The starting design is a 68-residue, four-helix minibinder against a flowering-plant chitinase.

Target: MVPFAWGYCLVKEVKPTDPPYYGRGPIQLTHMYNYQQAGDALNLDLVNNPDLVSSDPVVAFRTAIWFWMTAQSPKPSCHAVITNQWTPSDDDRSLGRVPGYGMATNIINGKLECGKVNPTDGDNDRVGFYKRYCDMLQIGPGENLDCSNQMYYGN

Starting binder: SAEEFEDEVLEDEDFAELLDEFLTPKGVIAFLSFFDSQFDDPEEREEARDEFIAVLAAAKRKLEERRQ

Modelled complex:
């Protein structure tokens, strides 16, 4: 079994003295507070064992699903956005945040992907996969597929 | 493995409820599109996706059995 490639360290410029909480797993879980919250929710000690998110497939899947399903104010959950359960606030609308697949990209990786002049290559690839899956299910992908007009969250 | 994931789902009722809510066609394919994008190599992508789908399918069956 091949570990998820996104689990390797992207904070090489920082000298970690304790386990660093760089992006790991299918949705690139990042920051100590997320590792702690995921660990608390799943009854795992991810603060002291962060490598489990990338090295143990079961932990990787559980943390990714947890993050996808969990609202962390001011962010809605990705699931709520995708299933049309999220309504933008006035602040969200003023920042260009609208329902659609692009909002899920903003929740997960907005600082790197959103508000750019052009969609990133990663954003384009994800939209392509999503459209292909939508075709297989014979559903429309909806509006607002990228986040190029959305302000990222300041997390 | 799928069996390890099933066992952990059965042991954690809060996660089991969360997983049951997650398992919708549109929610799953949106998640899968993020999953797919993490792999540059198509063979690695397909292998990892097939494993994830197998894990979800087994867990869904267990959740359905619990409801009976």

Binder Phe5, Phe15, Leu18, Leu19 and Phe22 lie along the target helix bearing Phe61, Arg62, Ile65, Trp68 and Met69. Binder helix 3 sets Phe34 among target Trp68, Tyr101 and Ile108 and runs past target Phe129, Tyr130 and Tyr133, while helix 4 reaches target Phe61. All structures and binding effects here come from computation, not measurement. Mutations always refer to the binder.

## Candidate 1

p.Ile29Met leaves an about equally good binder by prediction. Methionine keeps target Tyr133 and Leu137 but lets go of Tyr130 and Cys134, suggesting some latitude among hydrophobic side chains. The starting design remains the current lead.

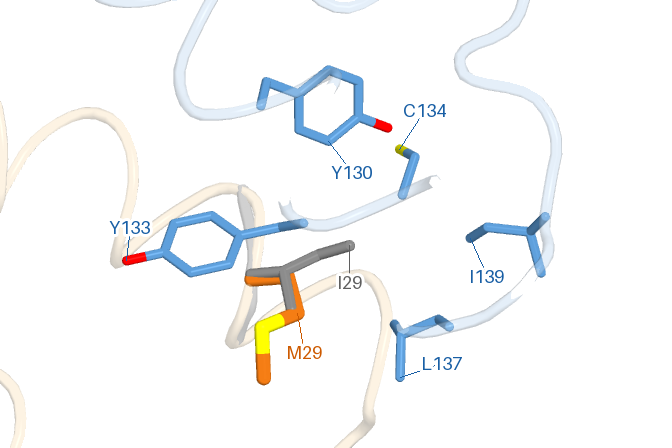
p.Ile29Met, old side chain gray and new orange, with target Tyr130, Tyr133, Cys134 and Leu137 in blue. Dashes in these pictures mark polar contacts in a single prediction; the discussion ignores those that don't recur across predictions.

## Candidate 2

With p.Phe15Thr present, the binder's hold is predicted to loosen greatly. The ring rests against target Leu42, Arg62 and Ile65, whereas threonine only grazes Arg62, probably too short to cover this patch.

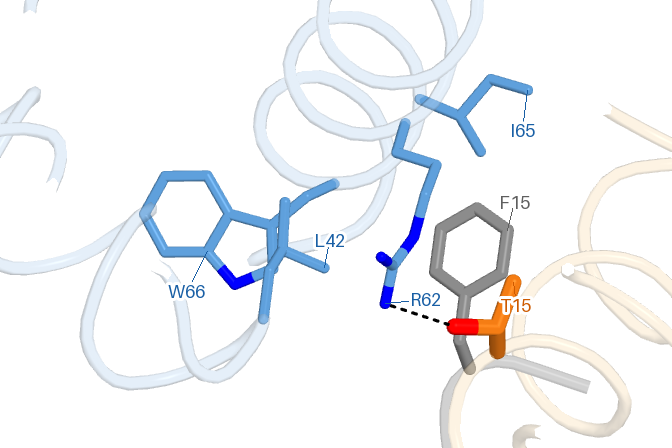
p.Phe15Thr beside target Leu42, Arg62 and Ile65.

## Candidate 3

In silico, p.Phe5Leu, p.Ile29Leu, p.Asp36Ala and p.Ser37Glu together should raise affinity. Leu5 trades target Phe61 and Arg62 for Phe4, Trp6 and Pro57, and Leu29 keeps the same partners. Ala36 gives up a hydrogen bond to target Tyr133, while Glu37 gains a salt bridge with target Arg126. That charge pairing may help, but no mutation is isolated. All four enter the current lead.

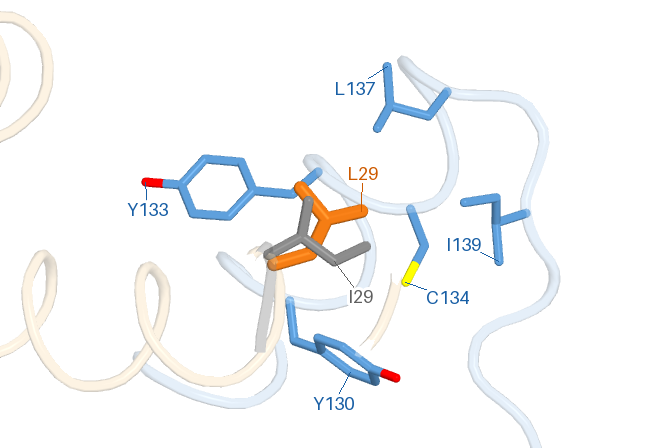
p.Ile29Leu among target Tyr130, Tyr133, Cys134 and Leu137.

## Candidate 4

p.Glu21Val with p.Glu51Met leaves a weaker predicted binder. Val21 keeps target Met69 and adds His79. Met51 stays against target Phe4 but loses glutamate's hydrogen bond to the target Ala5 backbone, one possible cost.

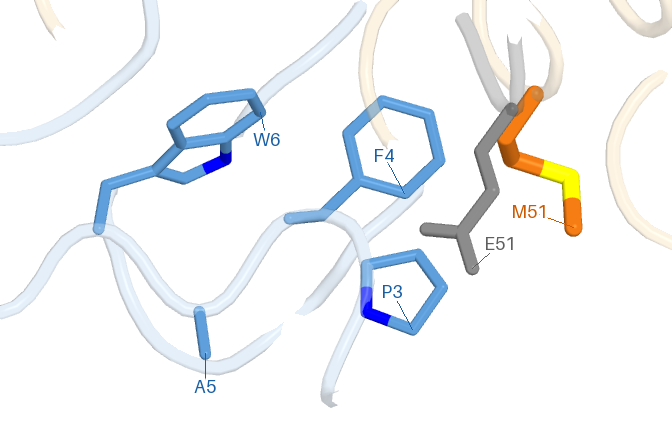
p.Glu51Met near target Phe4, Ala5 and Trp6.

## Candidate 5

Given p.Thr24Asn and p.Ser33Leu, the modelled hold loosens. Binder residue 24 moves from target His79 to Thr83. Leu33 still meets target Phe129, Tyr130 and Tyr133 but lacks the hydroxyl that bonds to target Tyr101, which may contribute.

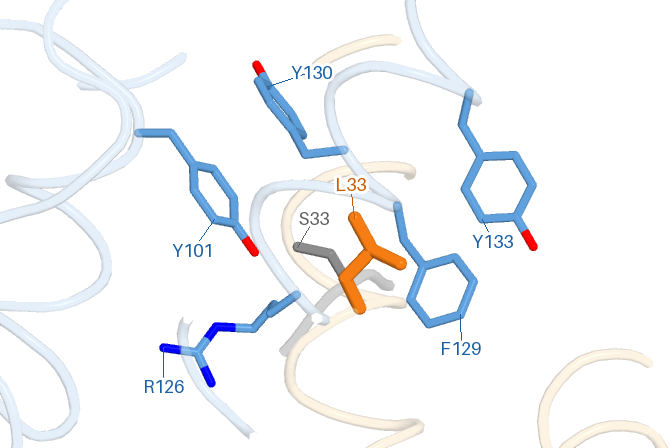
p.Ser33Leu facing target Tyr101, Phe129 and Tyr130.

## Candidate 6

By computation, p.Val9Ala should raise affinity. Valine touches target Val58, Phe61 and Arg62, and alanine only Arg62. However, binder Leu5 and Glu6 now reach target Phe61, and binder Val55 reaches target Phe4, so the smaller residue plausibly lets its neighbours settle closer. This becomes the current lead.

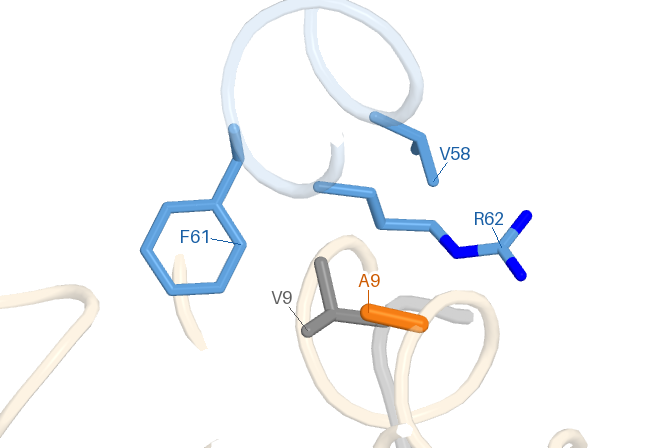
p.Val9Ala beside target Val58, Phe61 and Arg62.

## Candidate 7

p.Phe15Leu and p.Ala30Ile leave a far weaker binder in the model. Leu15 retains target Arg62 but loses Phe61 and Ile65. Ile30 adds bulk among target Trp68, Ile82, Tyr101 and Tyr130 without finding new partners. Lost coverage, crowding or both could be responsible.

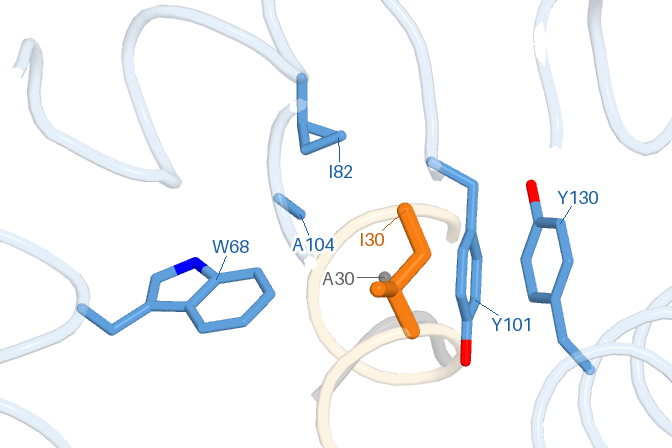
p.Ala30Ile among target Trp68, Ile82, Tyr101 and Tyr130.

## Candidate 8

With p.Leu18Lys, p.Ser33Thr, p.Phe35Trp and p.Phe39Trp, the hold is expected to loosen sharply. Lys18 gives up leucine's packing against target Trp66 and Met69, while Thr33 preserves the bond to target Tyr101. Trp35 loses target Trp6 and Cys9, keeping Pro26, and Trp39 also leaves target Cys9. The larger rings seem to fit poorly.

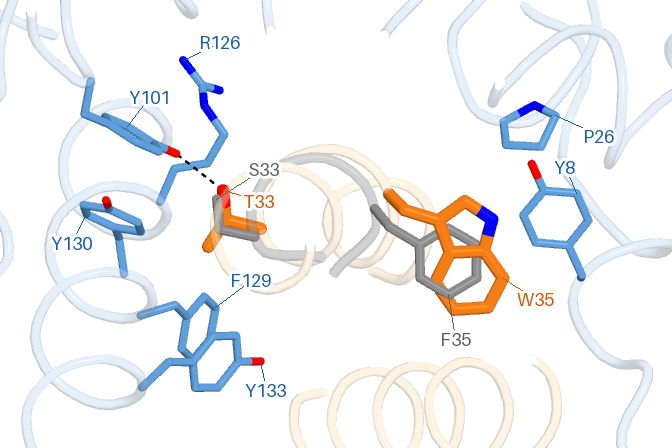
p.Ser33Thr and p.Phe35Trp with target Pro26, Tyr101 and Phe129.

## Candidate 9

In silico, p.Gln38Ile should lower affinity greatly. Glutamine hydrogen-bonds to the backbone of target Pro26, while isoleucine merely leans on that residue. Exposed backbone here apparently needs a polar partner.

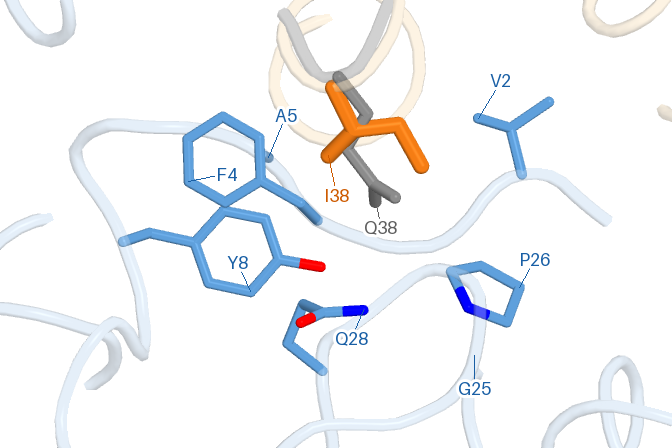
p.Gln38Ile near target Gly25, Pro26 and Gln28.

## Candidate 10

p.Leu32Val, p.Phe34Gln, p.Ala48Thr and p.Glu51Asp leave a much weaker predicted binder. Gln34 hydrogen-bonds to target Tyr101 and Thr105 but loses Ala104 and Arg126, perhaps a poor exchange for a buried ring. Val32 disengages from target Tyr133, Thr48 from target Ala5 and Trp6, and Asp51 from target Phe4 and Ala5.

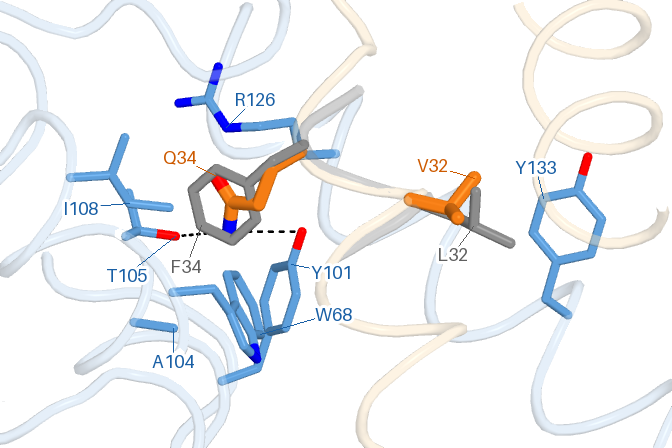
p.Phe34Gln and p.Leu32Val with target Trp68, Tyr101, Thr105 and Tyr133.

## Candidate 11

Once p.Phe22Ile, p.Phe35Lys, p.Phe39Val and p.Arg45Ser are present, the computed hold loosens drastically. In the current lead, the three rings cover target Ile65, Trp68, Met69, Trp6, Cys9 and Pro26, and the arginine meets target Phe129. The candidate cannot be placed reliably, so its contacts offer no explanation.

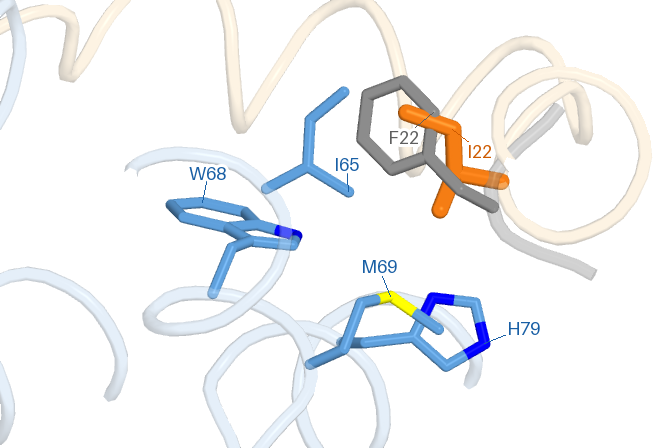
p.Phe22Ile with target Ile65, Trp68 and Met69.

## Candidate 12

In the model, p.Phe31Arg, p.Phe39Met, p.Phe52His and p.Val55Ile should lower affinity severely. No trustworthy binding geometry emerges. Binder Phe31 normally meets target Ile27, Ala64 and Trp68, and binder Phe52 meets target Trp6, Pro26 and Phe61. Such nonpolar surfaces likely disfavor charged or polar replacements.

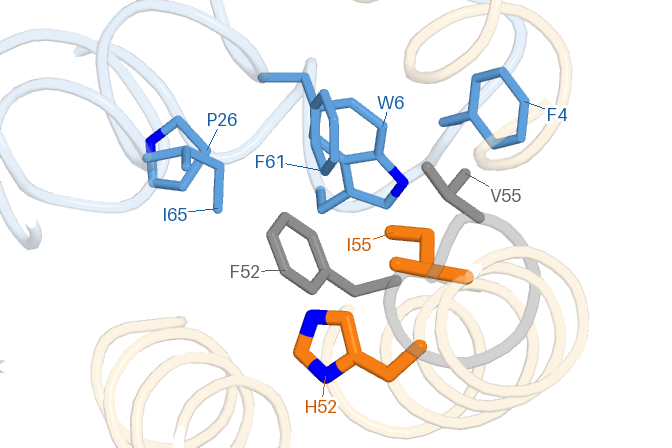
p.Phe52His and p.Val55Ile overlaid on the earlier pose, near target Phe4, Trp6, Pro26 and Phe61.

## Candidate 13

p.Phe22Leu and p.Phe34Met leave a binder predicted to be far weaker. Leu22 loses target Trp68 and Met34 loses target Arg126, each keeping its other partners. Both remain hydrophobic, which suggests that ring shape matters at one or both sites.

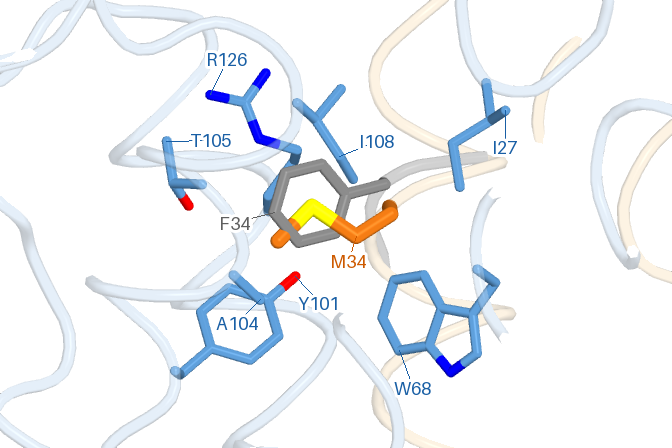
p.Phe34Met among target Trp68, Tyr101, Ile108 and Arg126.

## Candidate 14

Provided p.Leu18Gln and p.Phe52Met are present, the hold is predicted to tighten. Gln18 keeps target Met69 but drops Trp66, and flexible Met52 retains target Trp6, Pro26 and Phe61. Elsewhere, binder Asp12 and Glu21 settle against target Arg62 and His79, respectively. The contacts do not clearly explain the gain. Both mutations join the current lead.

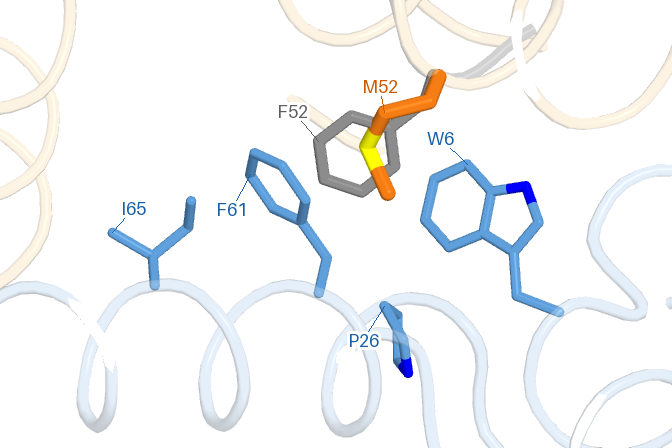
p.Phe52Met beside target Trp6, Pro26 and Phe61.

## Candidate 15

In silico, p.Leu19Val and p.Leu56His should lower affinity steeply. Both leucines touch target Phe61 and neither replacement does, while Val19 now only brushes target Ile65. Shortening one side chain and making the other polar probably uncovers this hydrophobic patch.

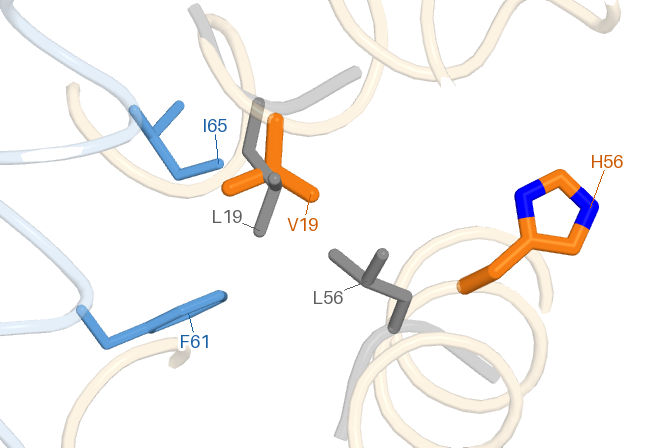
p.Leu19Val and p.Leu56His near target Phe61 and Ile65.

## Candidate 16

p.Gly27Ile, p.Leu29Ile, p.Ser33Leu and p.Met52Thr leave a much weaker modelled binder. Ile27 gains packing against target Trp68 and His79, but Ile29 loses target Cys134, Leu33 forfeits the bond to target Tyr101, and the shorter Thr52 misses target Trp6 and Pro26. Their separate contributions are unresolved.

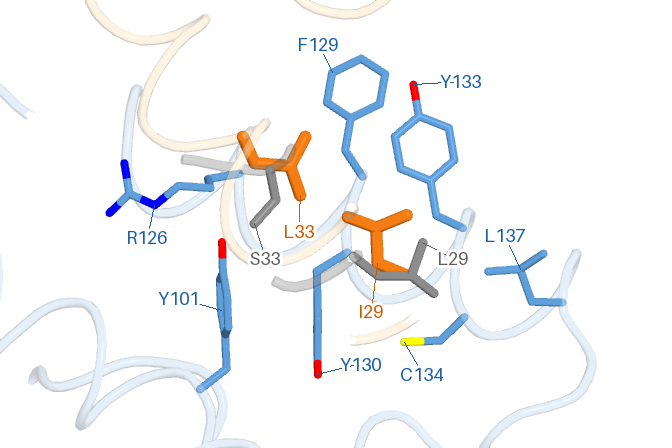
p.Ser33Leu and p.Leu29Ile with target Tyr101, Tyr130, Tyr133 and Cys134.

## Candidate 17

With p.Phe15Lys in place, the predicted hold loosens greatly. Lysine keeps none of the ring's contacts with target Phe61, Arg62 and Ile65, and the binder shifts position. A positive charge probably suits neither the hydrophobic patch nor the nearby arginine.

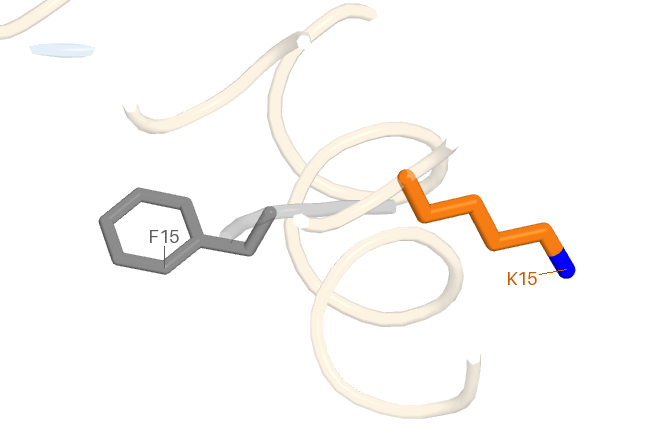
p.Phe15Lys, with the old binder overlaid on the new pose and no target residue close enough to draw.

## Candidate 18

By computation, p.Gln18Met and p.Phe22Val should lower affinity sharply. Met18 exchanges target Met69 for Ile65. Val22 keeps only target Met69, apparently too small to span Ile65 and Trp68 as the ring does.

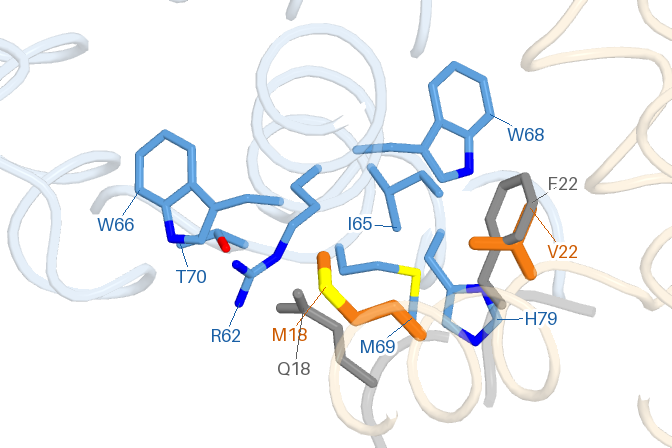
p.Phe22Val and p.Gln18Met beside target Ile65, Trp68 and Met69.

## Candidate 19

p.Phe15Leu, p.Gln18Ala, p.Glu21Ala and p.Asp40Lys leave a far weaker binder by prediction. They trim side chains facing target Phe61, Ile65, Met69 and His79, and reverse a charge paired with target Lys12. Any of these could matter, but the placement is too uncertain to yield new contacts.

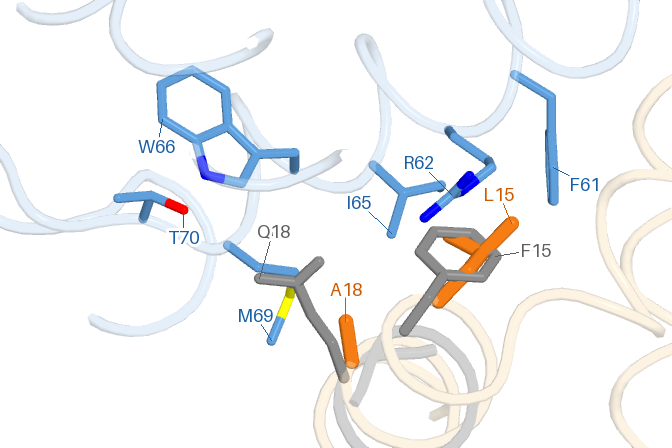
p.Phe15Leu and p.Gln18Ala overlaid on the earlier pose, near target Phe61, Ile65 and Met69.

## Final design

Candidate 14 is the best overall, carrying p.Phe5Leu, p.Val9Ala, p.Leu18Gln, p.Ile29Leu, p.Asp36Ala, p.Ser37Glu and p.Phe52Met. It is predicted to bind far better than the start, with a confidently modelled interface.

Final binder: SAEELEDEALEDEDFAEQLDEFLTPKGVLAFLSFFAEQFDDPEEREEARDEMIAVLAAAKRKLEERRQ

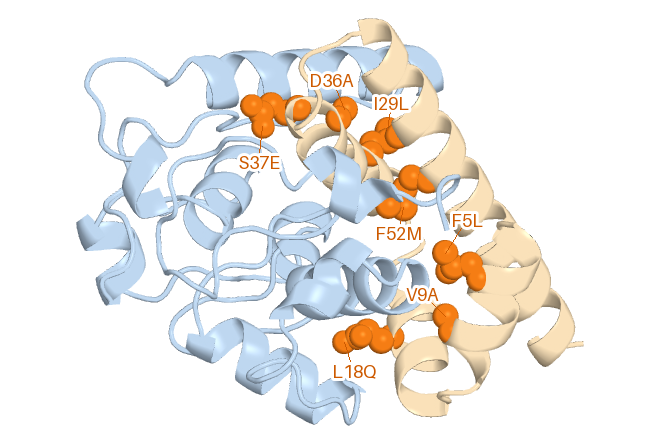
The final complex, target pale blue and binder pale orange, with side chains that differ from the start as orange spheres.

## What this target wants

The predictions favor broad hydrophobic coverage of target Phe61, Ile65, Trp68 and Met69. Binder Phe15 has the clearest support, since threonine or lysine alone is very costly. Combined mutations also point to keeping binder Phe22, Phe31, Phe34 and Phe35, along with Leu19 and Leu56.

Among polar contacts, they favor binder Gln38 bonding to the target Pro26 backbone. Less directly, they support a small hydroxyl at binder position 33 for target Tyr101 and an acid at 37 for target Arg126.

Bigger is not always better: alanine is preferred to valine at binder position 9, and positions 29 and 52 accept more than one sizeable hydrophobic residue. The predictions argue against shrinking the central rings, placing charges on nonpolar patches, and replacing the hydrogen-bonding side chains at binder positions 33 and 38 with purely hydrophobic ones.